Researcher: The target is the HicB-like antitoxin of toxin-antitoxin system domain-containing protein from Fructobacillus.

Target sequence: MDKEIEFVMSYPVVIHQEDDMFWASVPDVPSAFTTGATVEEILVKIKEAIELALSTTLVVPEPTKFSGVDAEDGFVQMVTVSLIDYLRASSKTIRKNVTVPSYLSELAKKNGDNVSEILTKALEKRYGIG

Starting antibody Fv: VH: QVQLVQSGAEVKKPGASVKLSCKASGYTFTSGNINWVRQAPGQGLEWIGRINPRNGKTSYAQKFQGRATLTADESTSTAYMELSSLRSEDTAVYFCARRGRGGPNRGFAYWGQGTLVTVSS VL: DIQMTQSPSSLSASVGDRVTITCRASQSIYAWLNWYQQKPGKAPKLLIYAASRLQSGVPSRFSGSGSGTDFTLTISSLQPEDFATYYCQQSFIVPRTFGQGTKVEIK

Folding the sequences together gives this model.
């Protein structure tokens, strides 16, 4: 059974109507903010804004519990985001020195295998990514 | 430009009531709550309550429940706070305030100038 | 109700000093914390919202940090106009509650 790490987070999004538009803000991710003509539009846009904001940091904020949020003159919608694609896009390739049995190294060489690619896929599978 | 302009200072005797006003401009009055905050001389800030001008829904701090009454008049873009059974400890500057644009997590970005209420015999 | 406790109640500092004010909530308020500056005879002025976001028009020497129960307002290089009283305030639940204030005075 593969070990799985979930990078799926649900954040409360506060939505209200002002100036004939819907406004969405994310208390736990203050840089995530958008406006739009419909709730459906802003939910798509705010999901993208959260994913972008979180992809630029190493720390993922703890989501506020839905039942604790005071929305004042608006309402709360939980928005689920997946961080895996942003982590992949923001990561740089680094060099790692590893030791492998020589017969495996020779087999990979004979078959034209990309060892870095194989290692990357194995790590992704090990952590349930991908 | 959001502005909140409050009524002038009041001097009252213990047991009386006072009704303060907060006229809003520069935004759609029904788009956000009006909050009321007071500050006794030399003391900190104390939230009294808020009103949603669109539907009249109110919330009060327990200390003021039953003594404070918040109302709003959409036609004049004016919120009101009435405080009854005044005591000397109700002497304070009373502010109205509105959250910043973009939601309740924006804090009170807009404040009235404050109204001094003095309760003395 | 959520109690907000500020520390210190007052401090003396010189122009150019780094000033740190802390605020503690009696229960988690996540990132729903605001900071205000108030000068005598004036209404409070919003500095920081959502624990760490700088309000428009506020100088960048002000910053906020923290989440959960422990929060900090920092002034990186105190200016003459920064001598004032500072308040934290939670916006997580009703009733809204403020810290007791921190007075920053000239040394």
């Amino acid at each position: 059974m593969d070990k799985e790490i979930e990078f799926v987070m649900s954040y409360p999004v506060v939505i209200h109507q002002e100036d004939d538009m819907f406004w969405a803000s994310v208390p736990d991710v203050p840089s995530a903010f958008t406006t739009g003509a419909t709730v459906e539009e802003i939910l798509v846009k705010i999901k993208e804004a959260i994913e972008l904001a979180l992809s630029t940091t190493l720390v993922v904020p703890e989501p506020t519990k839905f039942s604790g949020v005071d929305a004042e003159d608006g309402f709360v919608q939980m928005v689920t985001v997946s961080l895996i694609d942003y982590l992949r896009a923001s990561s740089k390739t680094i060099r790692k020195n590893v030791t492998v049995p020589s017969y495996l190294s020779e087999l990979a060489k004979k078959n034209g295998d990309n060892v870095s690619e194989i290692l990357t896929k194995a790590l992704e599978k090990r952590y349930g990514i991908g | 430009q959001v502005q909140l302009v409050q009524s002038g200072a009041e001097v009252k005797k213990p047991g009386a009531s006072v009704k303060l006003s907060c006229k809003a401009s520069g935004y759609t009055f029904t788009s956000g709550n009006i909050n009321w905050v007071r500050q006794a001389p030399g003391q900190g800030l104390e939230w009294i309550g808020r009103i949603n001008p669109r539907n009249g829904k109110t919330s009060y701090a327990q200390k003021f429940q039953g003594r404070a009454t918040l109302t709003a008049d959409e036609s004049t873009s004016t919120a009101y706070m009435e405080l009854s059974s005044l005591r000397s400890e109700d002497t304070a500057v009373y502010f109205c305030a509105r959250r910043g644009r973009g939601g309740p997590n924006r804090g009170f970005a807009y404040w009235g100038q404050g109204t001094l209420v003095t309760v003395s015999s | 109700d959520i109690q907000m406790t500020q520390s210190p109640s007052s401090l003396s500092a010189s122009v150019g000093d780094r000033v740190t004010i802390t605020c503690r909530a009696s229960q988690s308020i996540y990132a729903w914390l605001n900071w205000y500056q108030q000068k005598p005879g004036k209404a409070p002025k919003l500095l920081i919202y959502a624990a760490s976001r700088l309000q428009s028009g506020v100088p960048s020497r002000f910053s906020g940090s923290g989440s959960g129960t422990d929060f900090t307002l920092t002034i990186s290089s105190l200016q003459p106009e920064d001598f004032a009283t500072y308040y934290c305030q939670q916006s997580f639940i009703v009733p809204r509650t403020f810290g007791q204030g921190t007075k920053v005075e000239i040394k």

Modeller: All structures and outcomes here come from computation, not experiment.

Researcher: Numbering each chain sequentially, is VL Phe92Tyr, in CDR-L3, bad news for binding?

Modeller: It is predicted to be neither good nor bad, so phenylalanine stays. Phenylalanine rests against target Thr64 and Gly68, with a backbone hydrogen bond to Asp70. Tyrosine only grazes Thr64 and Asp70; the contacts don't explain why that costs so little.

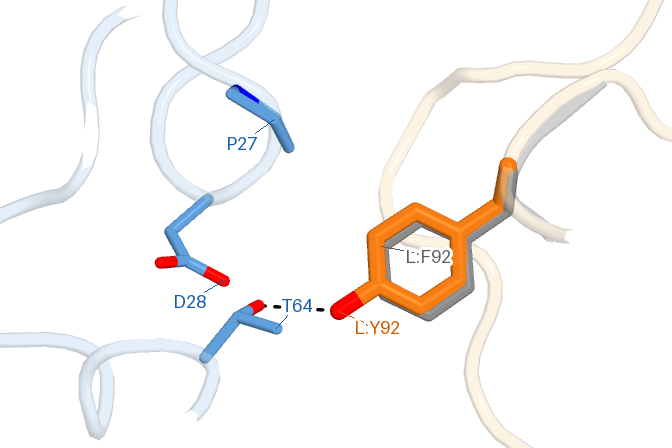
VL Phe92Tyr, with the old side chain gray, the new one orange, and target Pro27, Asp28 and Thr64 blue. In every panel, a dashed line is a polar contact in that particular model; the discussion ignores those that don't recur across predictions.

Researcher: What does VH Ser31Leu, in CDR-H1, do to the strength of the complex?

Modeller: It strengthens the modelled complex greatly, giving the best design so far. Serine lies against target Glu18, whereas leucine meets Gln17, probably burying more surface. Elsewhere, VH Asn33 reaches target Asp73, VH Pro104 trades target Val14 and Glu72 for Phe33, and the backbone hydrogen bond to target Ser25 passes from VH Gly102 to Gly103.

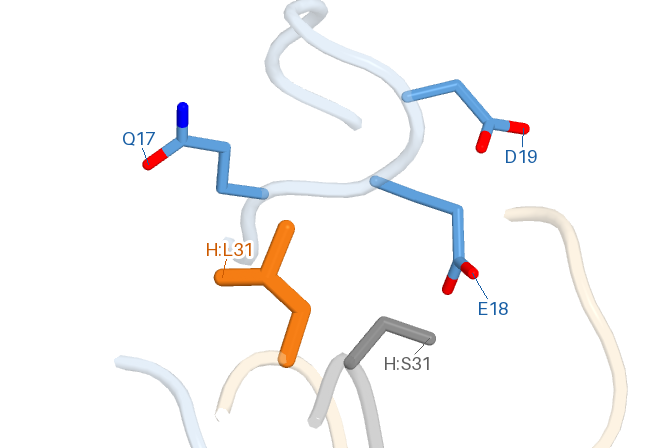
VH Ser31Leu with target Gln17, Glu18 and Asp19.

Researcher: Is VH Asn33Ala an upgrade over that leucine variant?

Modeller: No, it's a large predicted downgrade. Asparagine touches target Asp73; alanine touches both Glu72 and Asp73 and adds a backbone hydrogen bond. However, CDR-H3 loses contacts with target Ser25, Phe33 and Asp70, so the cost may arise there.

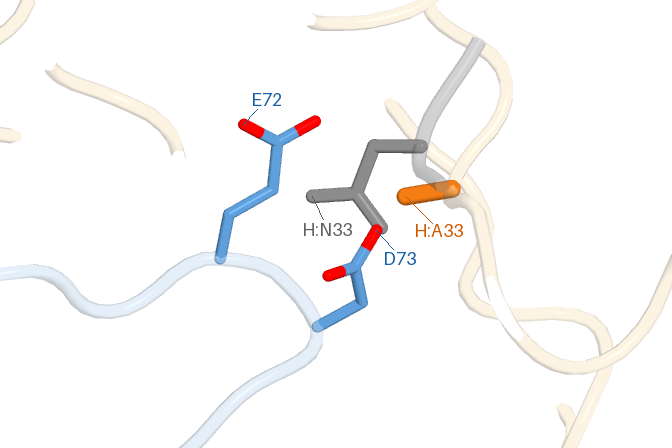
VH Asn33Ala with target Glu72 and Asp73.

Researcher: Would the VH Leu31Arg variant bind less well than the best design so far?

Modeller: Yes, it is expected to bind far less well. Arginine keeps leucine's contact with target Gln17 and adds a hydrogen bond, but the contacts gained elsewhere with leucine disappear. A nonpolar side chain may seat the loops better.

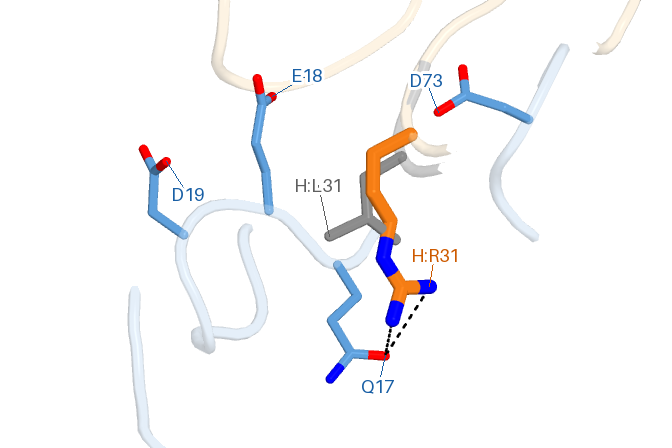
VH Leu31Arg with target Gln17, Glu18, Asp19 and Asp73.

Researcher: Will the target be bound less tightly after VH Gly32Asn?

Modeller: Yes, far less tightly in the prediction. Glycine only brushes target Asp73, while asparagine hydrogen-bonds to it. CDR-H3 loses contacts with target Phe33 and Asp70, suggesting that a side chain here disturbs the wider fit.

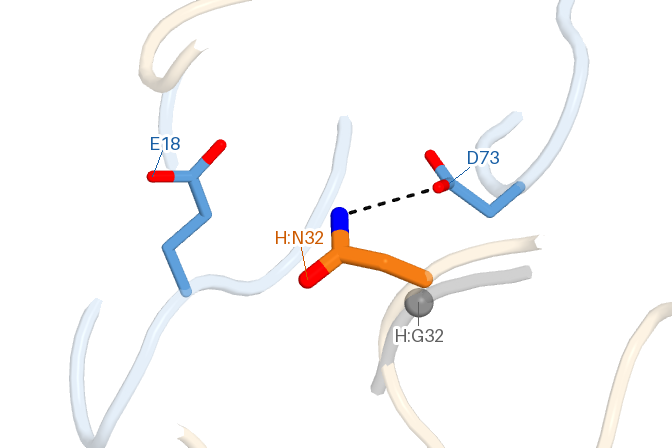
VH Gly32Asn with target Glu18 and Asp73.

Researcher: Is VH Arg98Pro, in CDR-H3, bad news for binding?

Modeller: Yes, very bad news for predicted binding. Arginine forms a salt bridge with target Glu18, while proline makes no lasting contact. Losing the charge probably hurts, and proline may also constrain the loop's base.

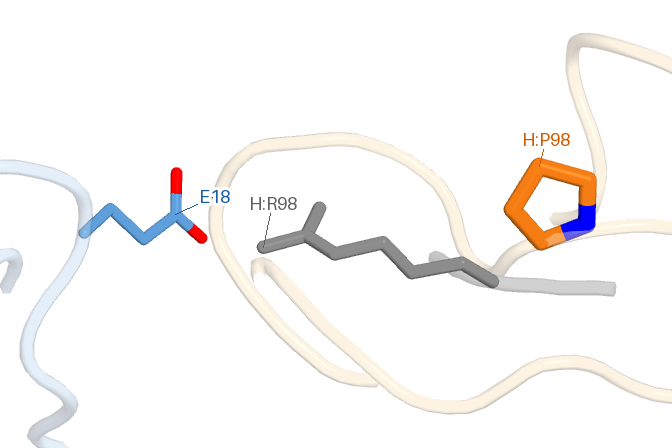
VH Arg98Pro with target Glu18.

Researcher: What does neighbouring VH Arg99Gly do to the strength of the complex?

Modeller: It sharply weakens the computed complex. Arginine lies against target His16 and pairs with Glu18 and Asp73, which glycine has no side chain to do. The variant cannot be placed reliably, so its contacts are unknown.

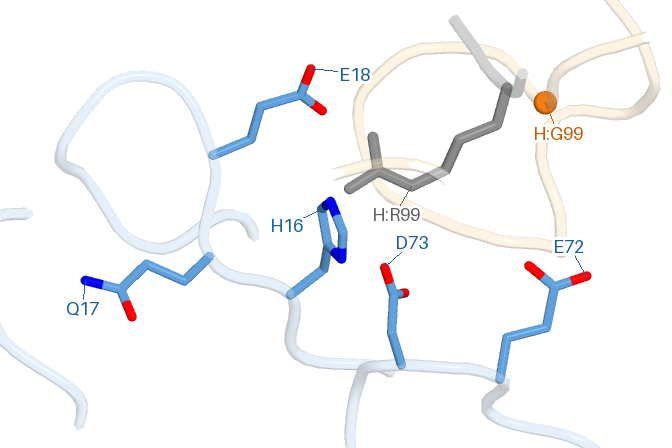
VH Arg99Gly with target His16, Gln17, Glu18, Glu72 and Asp73.

Researcher: Is VL Trp32Leu, in CDR-L1, an upgrade over the best design so far?

Modeller: No, it's a predicted downgrade. Tryptophan sits against target Pro27 and hydrogen-bonds to its backbone. Leucine keeps the packing, but its side chain has no hydrogen-bond donor, which may account for the drop.

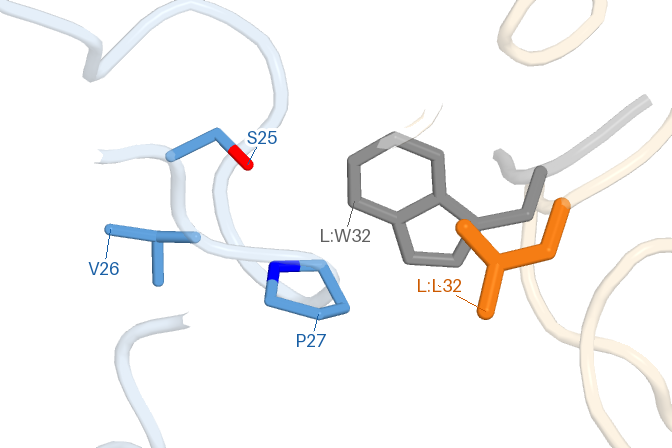
VL Trp32Leu with target Ser25, Val26 and Pro27.

Researcher: Would VL Trp32Tyr bind less well than the best design so far?

Modeller: Yes, much less well, as modelled. Tyrosine also touches target Pro27 without the hydrogen bond. An aromatic ring seems insufficient; the shape of tryptophan and the position of its NH probably matter.

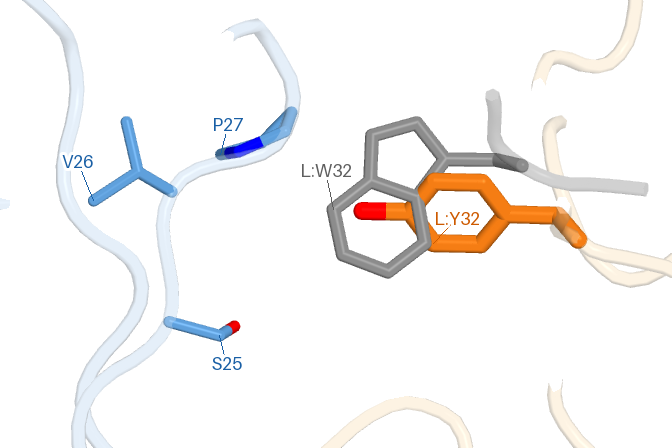
VL Trp32Tyr with target Ser25, Val26 and Pro27.

Researcher: Will the target be bound less tightly after VL Tyr30Arg, in the same loop?

Modeller: No, tighter binding is predicted, and this mutation joins VH Leu31 in the best design so far. Tyrosine simply leans on target Asp28. Arginine adds a salt bridge there and a hydrogen bond to Thr64, apparently outweighing the contacts CDR-L3 loses with target Thr64 and Asp70.

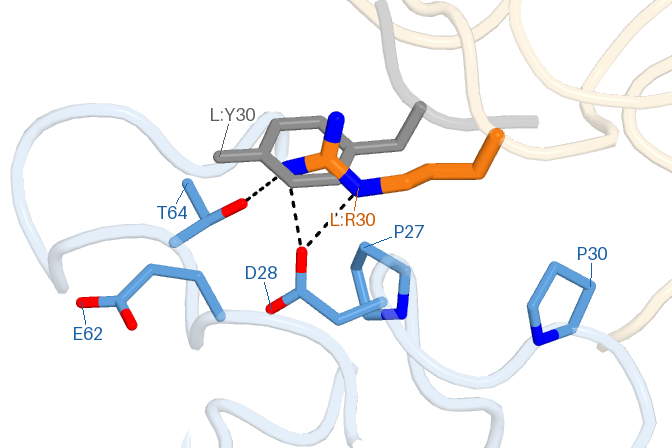
VL Tyr30Arg with target Pro27, Asp28, Pro30, Glu62 and Thr64.

Researcher: With VL Arg30 in place, is VL Phe92Tyr bad news for binding?

Modeller: Yes, very bad news, by the prediction. Phenylalanine now rests on target Pro27, whereas tyrosine hydrogen-bonds to Thr64, and CDR-H3 loses contacts with target His16, Trp23 and Ser25. Tyrosine may compete with VL Arg30 for that threonine, which would explain why it is harmless in the starting design.

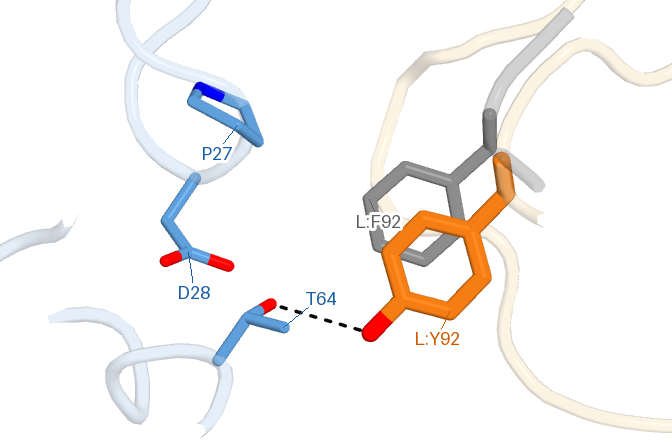
VL Phe92Tyr with target Pro27, Asp28 and Thr64.

Researcher: What does the reversion VH Leu31Ser do to the strength of the complex?

Modeller: It weakens the modelled complex. Leucine's contact with target Gln17 goes, and serine only skims Glu18 and Asp73. This supports the idea that nonpolar bulk helps here.

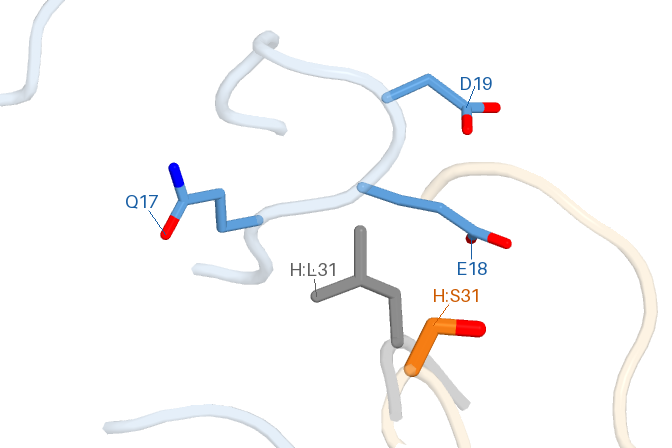
VH Leu31Ser with target Gln17, Glu18 and Asp19.

Researcher: Is VH Gly32Ala an upgrade over the best design so far?

Modeller: No, it's a steep computed downgrade. Both residues hardly reach target Asp73, but with alanine, CDR-H3 loses contacts with target His16, Trp23 and Ser25. Since asparagine also fares poorly, this position probably needs glycine's small size or backbone freedom.

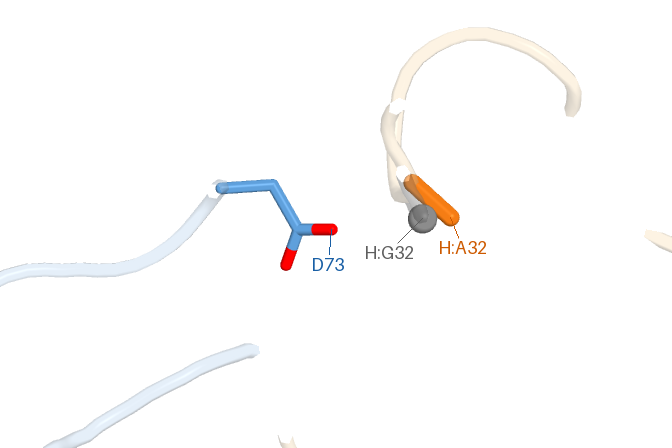
VH Gly32Ala with target Asp73.

Researcher: Would the CDR-H2 variant VH Arg54Lys bind less well?

Modeller: Yes, it is expected to bind less well, despite keeping the charge. Arginine just grazes target Asp73, and lysine has no persistent contact. Such a small difference doesn't clearly explain the result.

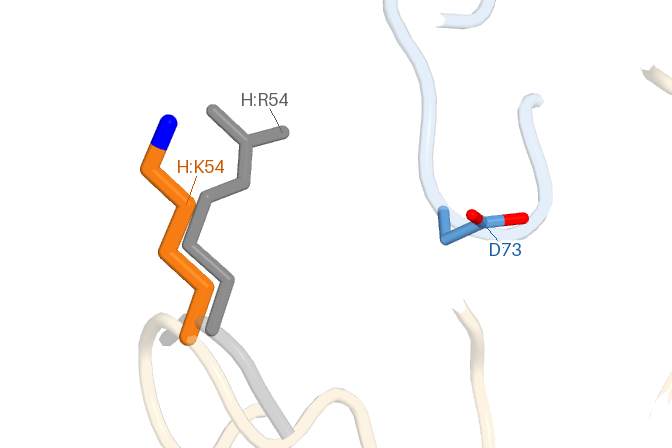
VH Arg54Lys with target Asp73.

Researcher: Will the target be bound less tightly after VH Gly102Thr, in CDR-H3?

Modeller: No, about as tightly in the model, so glycine stays. Glycine lightly touches target His16, Glu18 and Trp23; threonine settles against Trp23. That may offset the loss of VH Arg99's bonds to target His16 and Asp73, and VH Gly103's to target Ser25. The Ser25 bond also vanishes in many poorer variants, so its loss alone is unlikely to explain them.

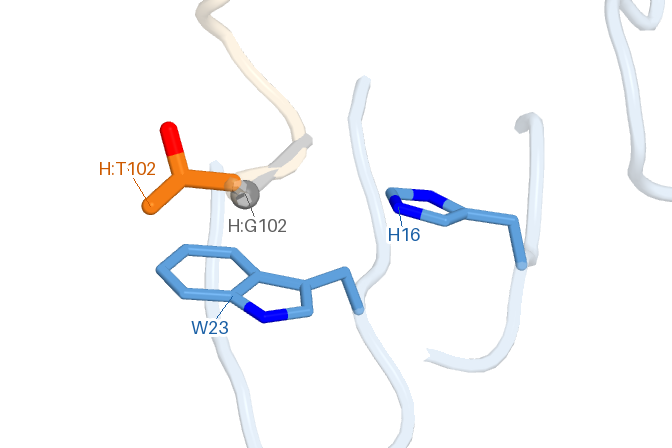
VH Gly102Thr with target His16 and Trp23.

Researcher: Is VL Arg96His, in CDR-L3, bad news for binding?

Modeller: Yes, it's bad news for predicted binding. Arginine forms salt bridges with target Asp70 and Glu72, while histidine only hydrogen-bonds to Asp70. Being shorter and mostly uncharged, it probably suits this acidic patch less well.

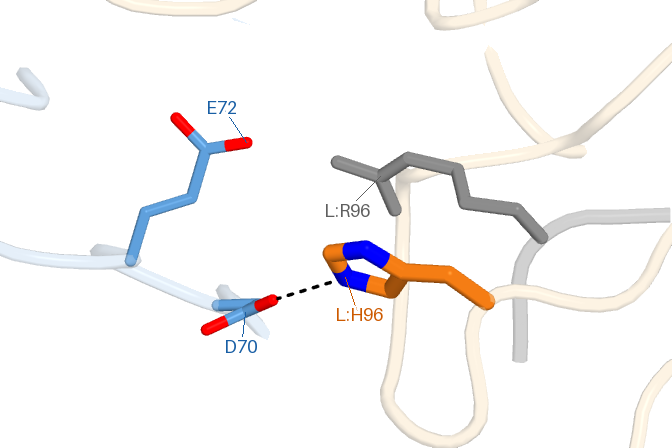
VL Arg96His with target Asp70 and Glu72.

Researcher: Which design is best overall?

Modeller: The one carrying VH Ser31Leu and VL Tyr30Arg. It is predicted to bind far better than the start, with a confidently modelled interface.

Its sequence: VH: QVQLVQSGAEVKKPGASVKLSCKASGYTFTLGNINWVRQAPGQGLEWIGRINPRNGKTSYAQKFQGRATLTADESTSTAYMELSSLRSEDTAVYFCARRGRGGPNRGFAYWGQGTLVTVSS VL: DIQMTQSPSSLSASVGDRVTITCRASQSIRAWLNWYQQKPGKAPKLLIYAASRLQSGVPSRFSGSGSGTDFTLTISSLQPEDFATYYCQQSFIVPRTFGQGTKVEIK

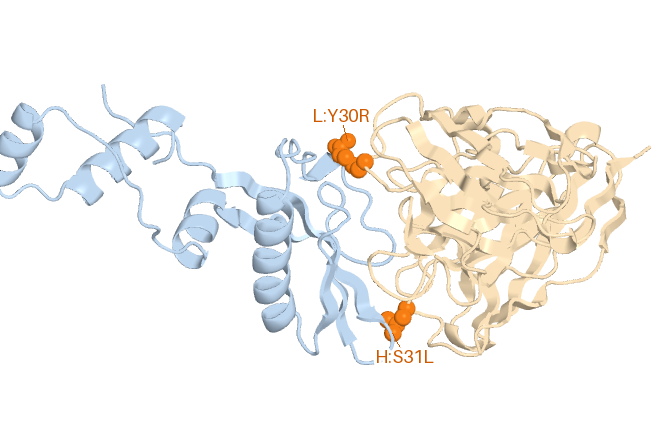
The whole final complex, with the target pale blue, the binder pale orange, and VH Leu31 and VL Arg30 as orange spheres.

Researcher: What does this target want from a binder?

Modeller: The predictions favor arginines facing its acidic residues: VH Arg98 at target Glu18, VH Arg99 at Glu18, Glu72 and Asp73, VL Arg96 at Asp70 and Glu72, and VL Arg30 at Asp28. VH Arg50, Arg101 and Arg106 also form salt bridges, though no variant tests them. Alongside those charges, the models prefer leucine at VH 31 against target Gln17, and VL Trp32 and Phe92 against target Pro27.

They also favor keeping VH Gly32, Asn33 and Arg54, and avoiding arginine at VH 31, leucine or tyrosine at VL 32, and tyrosine at VL 92 when VL Arg30 is present. An extra hydrogen bond is no guarantee: several variants gain one yet are predicted to bind far worse, with contacts shifting elsewhere.